User: The target is a DUF6193 family natural product biosynthesis protein from Streptomycetaceae.

Target sequence: MTIDGMDGERDREWRAALGAWRPPHKAGDWASPAMWRLLQLAVDEPVLRALFPWTSMNELHVSTTGDFRDYRSESFPAISASASGFVVMAHPWGLEHVVLETSDPVAALACMVRLMEDRLPAP

Starting antibody Fv: VH: QVQLVQSGAEVKKPGSSVKVSCKASGYTFTRKYINWVRQAPGQGLEWMGEIDPSNGDTYYNEKFKAKATITADKSTSTAYMELSSLRSEDTAVYYCARKVKIRGRIEDYWGQGTTVTVSS VL: DIQMTQSPSSLSASVGDRVTITCRASQDIRFPVNWYQQKPGKAPKLLIYYADELESGVPSRFSGSGSGTDFTFTISSLQPEDIATYFCQQNQFYPATFGGGTKVEIK

The two are predicted to dock like this:
Amino acid sequence: MTIDGMDGERDREWRAALGAWRPPHKAGDWASPAMWRLLQLAVDEPVLRALFPWTSMNELHVSTTGDFRDYRSESFPAISASASGFVVMAHPWGLEHVVLETSDPVAALACMVRLMEDRLPAP
Amino acid sequence: QVQLVQSGAEVKKPGSSVKVSCKASGYTFTRKYINWVRQAPGQGLEWMGEIDPSNGDTYYNEKFKAKATITADKSTSTAYMELSSLRSEDTAVYYCARKVKIRGRIEDYWGQGTTVTVSS
Amino acid sequence: DIQMTQSPSSLSASVGDRVTITCRASQDIRFPVNWYQQKPGKAPKLLIYYADELESGVPSRFSGSGSGTDFTFTISSLQPEDIATYFCQQNQFYPATFGGGTKVEIK
Repeated sequence: MTIDGMDGERDREWRAALGAWRPPHKAGDWASPAMWRLLQLAVDEPVLRALFPWTSMNELHVSTTGDFRDYRSESFPAISASASGFVVMAHPWGLEHVVLETSDPVAALACMVRLMEDRLPAP
Repeated sequence: QVQLVQSGAEVKKPGSSVKVSCKASGYTFTRKYINWVRQAPGQGLEWMGEIDPSNGDTYYNEKFKAKATITADKSTSTAYMELSSLRSEDTAVYYCARKVKIRGRIEDYWGQGTTVTVSS
Repeated sequence: DIQMTQSPSSLSASVGDRVTITCRASQDIRFPVNWYQQKPGKAPKLLIYYADELESGVPSRFSGSGSGTDFTFTISSLQPEDIATYFCQQNQFYPATFGGGTKVEIK
């Protein structure tokens, strides 16, 4: 469900996330190219696009709100980009709940979306 | 109880190298990052890099990429930082710190620091 | 790299005074800063994370606030044991960066 004003804020947050990772990248910075590849695909994923993105170092997260204080009450999956690929974590709290390791960002996003389906409010 | 215990102070000559150790206990070593932070005499804190101990993935601050090599040994729960081609400006206290993810990233436990003095 | 501009660089205050330290990020970091206390000869100690969360065992006279680019750390009633240097830190973009520090002394 779209809420006026929140659509504009979500659009702004997606543009900001993409801008933060946009090329050119420094030599030896493996995190930025991987995050850029991931974000370019994530912004077109309808389930994720309807949420607020946020990033932390080499990780992509999402939230139902643009207020970081509300992130602590949510338990959404996240994706960690690494030099060797992508790691899908069932929860945002670290490396303890890995569900998928893959070199394919499309597969990583599909996994994240499937995990999200059980955690979003019913329409 | 979480502890990070670092190796002792070192006095080194210019051009040599030093390897500082950071032994972790009280938690599962491979489930938290280890960061290295430098503090030159009378100066602030500089983040040098971080390692994922589970797989050895390391991110370096570009400023220190040619100077430092960060590694971890899962079998001994020990992280290492080697500084090469030491110069007098490498004189500093070097800290290791555990980094965790609790709605962002924080360094919640720090080692006691290792003083490296580079002098002729 | 994100620059964290911390002010003041030093201050002197009396026991019981309210102390305020500010930290400004060079761009919107989308996430709150962390605050550390460092006493002479000791490693830094985490006090505040997530803008306003006190680490376990940290006295309630310490607090933090702010978002985006402007962040504030407050000691509501300065105590003698609070003599230290305080640092803000952003940990959202590589490389992580610290503010320059604020040395707090008792008059």

Model: All structures and binding effects here are predictions from modelled interfaces, not measurements.

User: Numbering each chain sequentially, with H: for heavy, L: for light and no prefix for the target, what does the first step, H:R31K/H:Y33N/H:D52T/L:Y94L, do?

Model: Initially H:R31 rests against E96, H:Y33 against L95, and L:Y94 against A31, M57 and N58, while H:D52 grazes L95. The step is predicted to be harmful. The binder shifts: H:K31 keeps E96, but H:N33 and H:T52 hold nothing steadily and L:L94 loses A31. Replacing both tyrosines probably leaves these target loops less well covered.

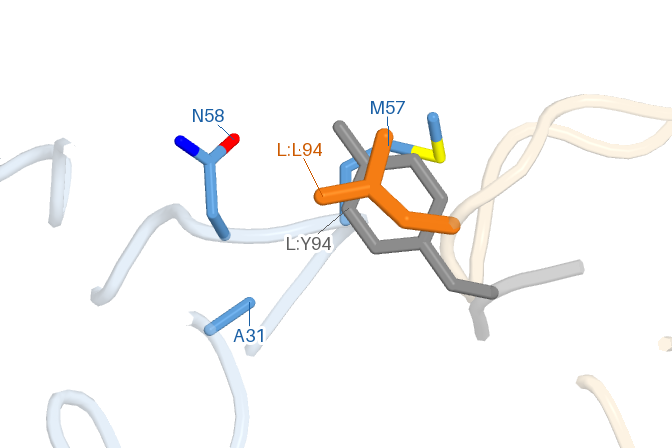
L:Y94L beside A31, M57 and N58, with the old side chain gray, the new one orange and target residues blue. Dashes in these pictures mark polar contacts in a single prediction; a bond that most other predictions lack is treated as absent in the text.

User: What about H:G104H/L:A51W?

Model: H:G104 has no stable contact, and L:A51 only brushes F68. The pair is expected to reduce affinity sharply. No reliable pose emerges, so crowding by the larger side chains is only a guess.

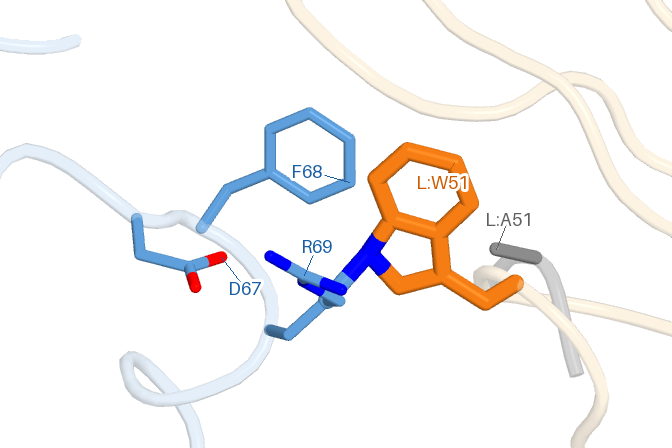
L:A51W near D67, F68 and R69.

User: And H:R103V/L:A96L?

Model: H:R103 hydrogen-bonds to the Y71 and E74 backbones and lies against Y71 and W93; L:A96 skims M57. The predicted effect is negative. H:V103 meets P92 and W93, and L:L96 meets M57, but H:K101 loses W93. The new nonpolar contacts may not repay the lost hydrogen bonds.

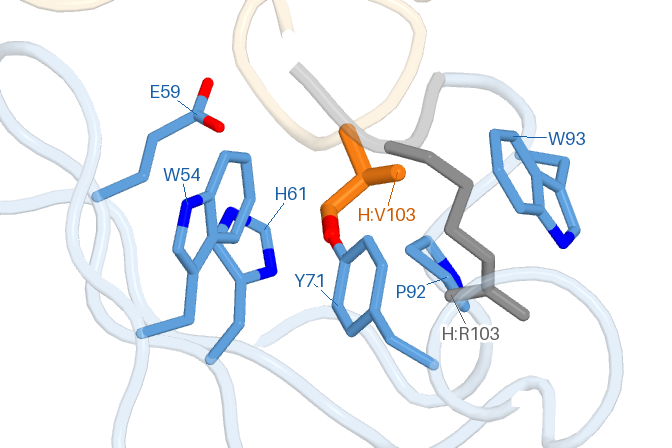
H:R103V near Y71, P92 and W93, with the old binder overlaid on the new pose.

User: How does H:Y33S/L:F93L fare?

Model: H:Y33 covers L95, and L:F93 sits on the helical residues A20 and W21. This step is predicted to be very harmful, and it yields no dependable pose. Losing aromatic surface at two separate patches could explain that, though neither mutation is isolated.

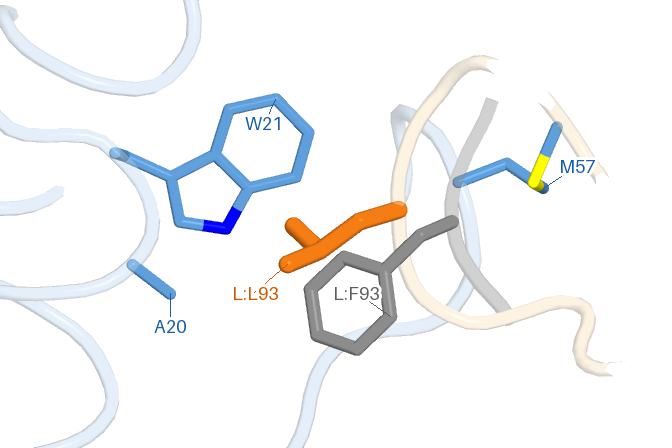
L:F93L beside A20, W21 and M57.

User: What happens with L:D52P/L:A96Q?

Model: L:D52 forms salt bridges with R69 and R72, while L:A96 hardly reaches M57. The predicted effect is strongly negative, with the binder's placement uncertain. Proline removes a charge suited to those arginines and may distort CDR-L2, but the glutamine could also contribute.

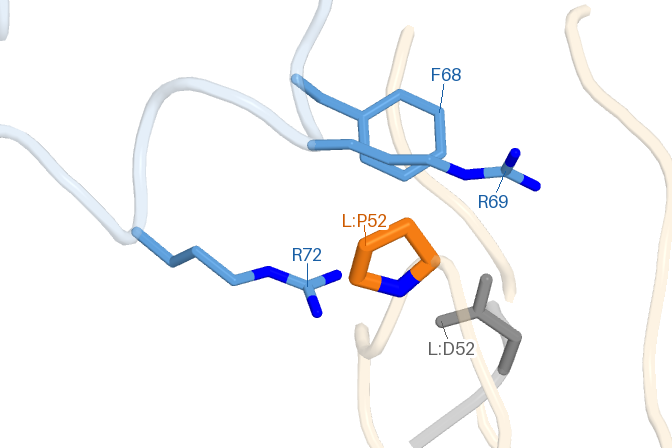
L:D52P near F68, R69 and R72, overlaid on the earlier design's pose.

User: And H:R31N/H:K32H/L:P32L/L:Q92R?

Model: H:R31 touches E96, which forms a salt bridge with H:K32. L:P32 rests on F68, and L:Q92 hydrogen-bonds to S56 and, backbone to backbone, to M57. The step is expected to enhance affinity and becomes the running best.

L:L32 now lies against S56, L:R92 keeps the M57 bond, and H:I102 gains M89. However, H:N31 only grazes E96, H:H32 has no steady partner, and the contacts of H:Y33 with L95, H:K101 with W93 and L:Y50 with R72 loosen. With so many losses, the contacts do not readily explain the gain.

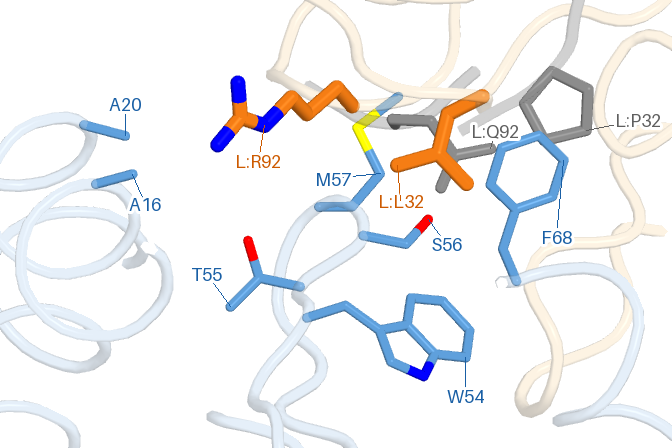
L:Q92R and L:P32L near S56, M57 and F68.

User: What does H:T58V/L:N91Q do to that design?

Model: H:T58 and L:N91 make backbone hydrogen bonds to W30 and S56, respectively. The pair is predicted to be helpful and is carried forward. Both bonds persist, while H:D57 gains hydrogen bonds to S84 and L:A96 settles against M57. The benefit may be indirect, through repositioned neighbours.

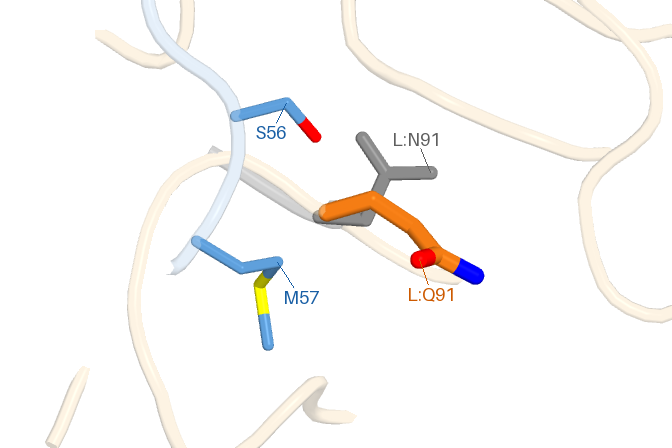
L:N91Q beside S56 and M57.

User: How about H:D52N/L:F31V?

Model: H:D52 has no steady contact, and L:F31 leans on W54 and F68. The predicted effect is positive, making this the running best. L:V31 keeps F68, H:N52 and H:Y33 both meet L95, H:Y33 bonds to S80, and H:N31 rests on E96. Meanwhile H:D57 loses S84 and H:K101 loses M89. A neutral amide plausibly suits nonpolar L95 better than a carboxylate, although the smaller valine may also help the fit.

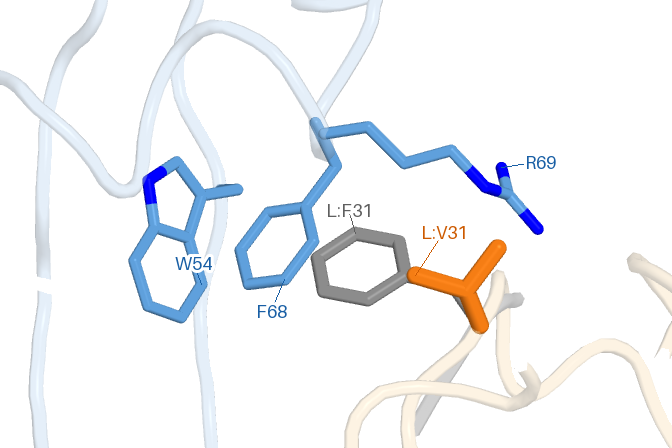
L:F31V near W54, F68 and R69.

User: What about H:H32F/L:Y50E?

Model: H:H32 lightly touches L95 and E96, and L:Y50 lies across F68 and R72. Affinity is expected to fall steeply, and no trustworthy pose results. Glutamate may be a poor partner for the F68 ring despite the nearby arginines, but the added phenylalanine could matter too.

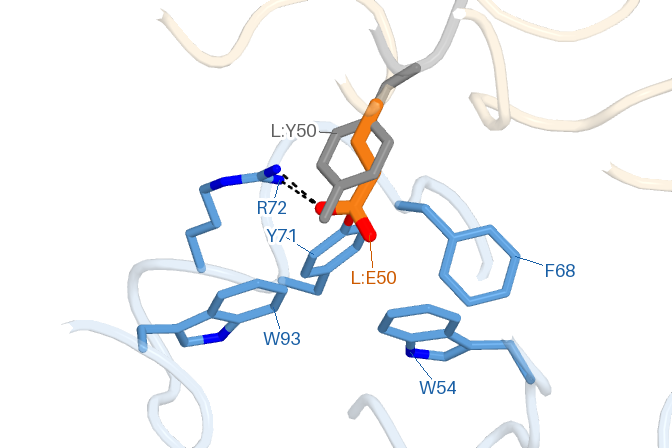
L:Y50E near F68, Y71 and R72.

User: And H:Y33H/H:D57E/L:L32E/L:Y94F?

Model: H:Y33 bonds to N58 and S80 and covers L95, H:D57 bonds to the A83 backbone, and L:L32 touches S56. L:Y94 contacts A31 and M57 and bonds to N58. The combination is predicted to be very harmful.

H:E57 bonds to S82 and S84, and L:E32 to S56. But H:H33 keeps only L95, L:F94 loses A31 and the N58 bond, H:V58 releases W30, and H:Y59 no longer rests on D29 or A31. The missing tyrosine hydroxyls may have held this region in register.

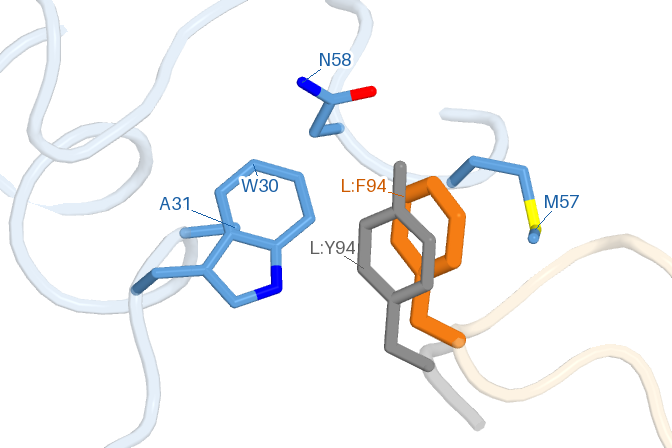
L:Y94F beside W30, A31, M57 and N58.

User: What comes of H:R103T/L:D52E?

Model: In the running best, H:R103 merely brushes R72 and W93, and L:D52 forms a salt bridge with R69. The step is predicted to be harmless, without a gain, so it is not kept. H:T103 meets R72 and P92, while L:E52 touches R69 without the bridge. The gain and loss may cancel.

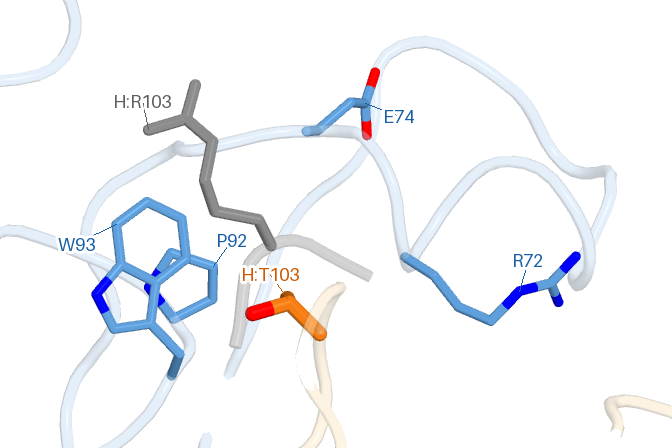
H:R103T near R72, P92 and W93, with the old binder overlaid on the new pose.

User: How does H:D57Y/H:Y59F fare?

Model: H:D57 holds A83, while H:Y59 hydrogen-bonds to D29 and lies along D29, W30 and A31. The predicted effect is strongly negative. H:Y57 covers S82 through S84, and H:F59 keeps A31 but moves to N58 and S82. The bonds from H:V58 to W30 and H:Y33 to N58 disappear. Losing the hydroxyl's hold on D29, perhaps with added bulk nearby, may displace CDR-H2.

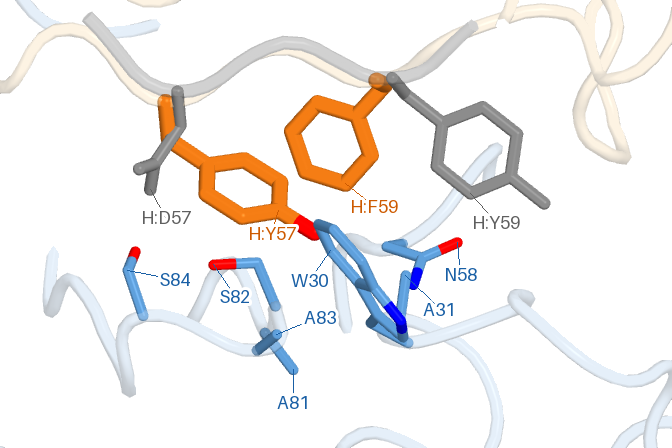
H:D57Y and H:Y59F near W30, A31, N58, S82, A83 and S84.

User: And H:D57L/L:Y50L?

Model: H:D57 again starts on A83, and L:Y50 on F68 and R72. Affinity is expected to stay about the same, and the running best stands. H:L57 finds W30, L:L50 finds R69, and L:R30 and L:V31 gain W54. That packing may offset the loss of the H:Y33 bond to N58 and the L:E53 salt bridge with R72.

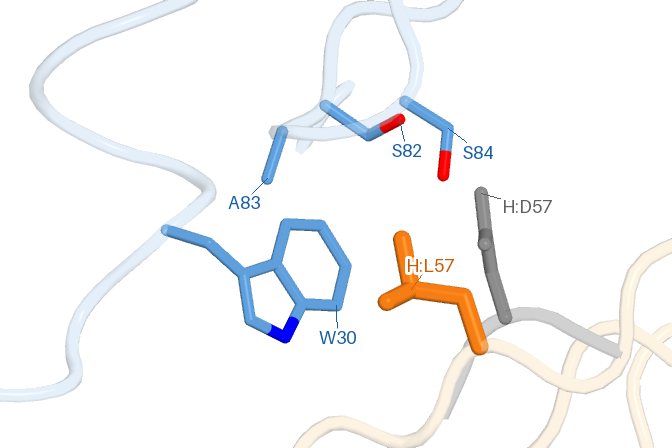
H:D57L near W30, S82, A83 and S84.

User: What about L:Y50Q/L:P95I?

Model: L:Y50 covers F68 and R72, while L:P95 just reaches M57. These mutations are expected to reduce affinity greatly, and they leave the pose unresolved. A polar amide may serve this patch poorly, or CDR-L3 may need proline's rigidity.

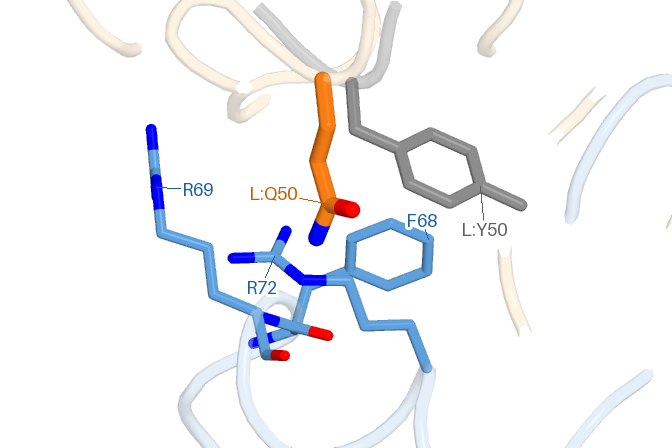
L:Y50Q near F68, R69 and R72, overlaid on the earlier design's pose.

User: What does H:R103S/L:D52Q do?

Model: H:R103 skims R72 and W93, and L:D52 pairs with R69. The step is predicted to be very harmful, with no convincing pose. Since the similar H:R103T/L:D52E is tolerated, losing the negative charge is a plausible cause, though serine's part cannot be separated.

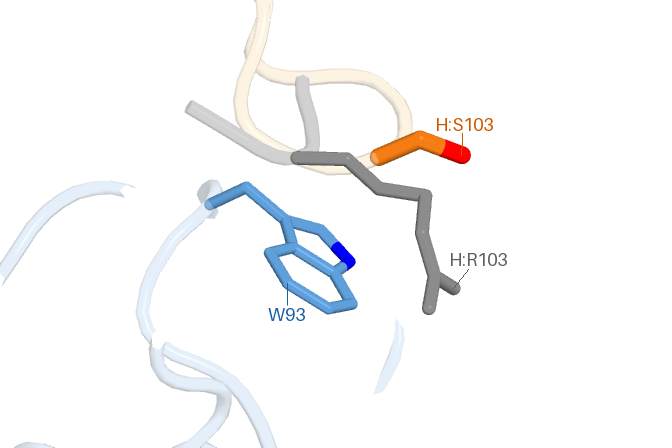
H:R103S near W93, overlaid on the earlier design's pose.

User: And H:T30S/H:K101N?

Model: H:T30 grazes L95, and H:K101 rests on W93. The predicted effect is neutral, so the running best is unchanged. H:S30 still grazes L95, H:N101 only brushes W93 and G94, and L:D52 loses its packing against R69. These contacts may contribute little here.

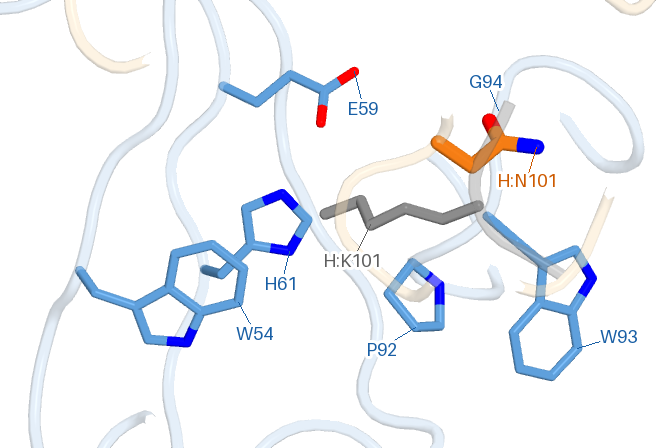
H:K101N near E59, W93 and G94.

User: Which design is best overall, and what does this target want?

Model: The best carries H:R31N/H:K32H/H:D52N/H:T58V/L:F31V/L:P32L/L:N91Q/L:Q92R. Its interface is confidently modelled, and it is predicted to bind far better than the start.

Final sequence: VH: QVQLVQSGAEVKKPGSSVKVSCKASGYTFTNHYINWVRQAPGQGLEWMGEINPSNGDVYYNEKFKAKATITADKSTSTAYMELSSLRSEDTAVYYCARKVKIRGRIEDYWGQGTTVTVSS VL: DIQMTQSPSSLSASVGDRVTITCRASQDIRVLVNWYQQKPGKAPKLLIYYADELESGVPSRFSGSGSGTDFTFTISSLQPEDIATYFCQQQRFYPATFGGGTKVEIK

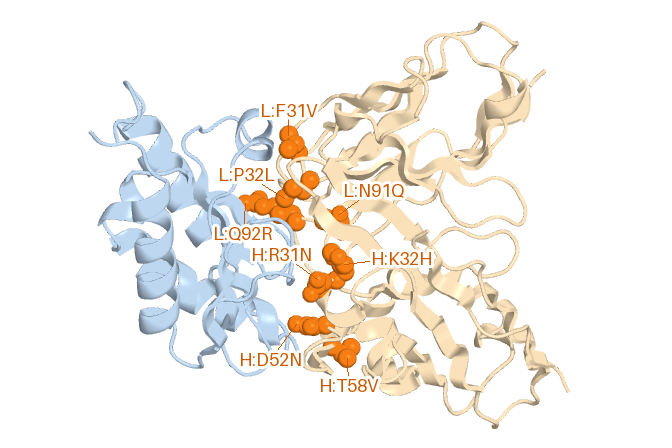
The final complex, with the target pale blue, the binder pale orange and mutated side chains as orange spheres.

The predictions favor tyrosines that both pack and hydrogen-bond: H:Y33 at N58, S80 and L95, H:Y59 along D29 to A31, and L:Y94 at A31, M57 and N58. They also favor aromatic L:F93 on A20 and W21, neutral H:N52 beside L95, and backbone bonds from H:V58, L:Q91 and L:R92 to W30, S56 and M57. The patch formed by F68, R69 and R72 appears to want acidic side chains at L:52 and L:53, with tyrosine or leucine at L:50.

There seems to be some latitude at H:30, H:57, H:101 and, in the final design, H:103. Because the mutations come in groups, each preference is an inference, but the predictions argue against stripping the central tyrosine hydroxyls, neutralizing L:52, placing glutamate or glutamine at L:50, or enlarging H:G104 and L:A51 together.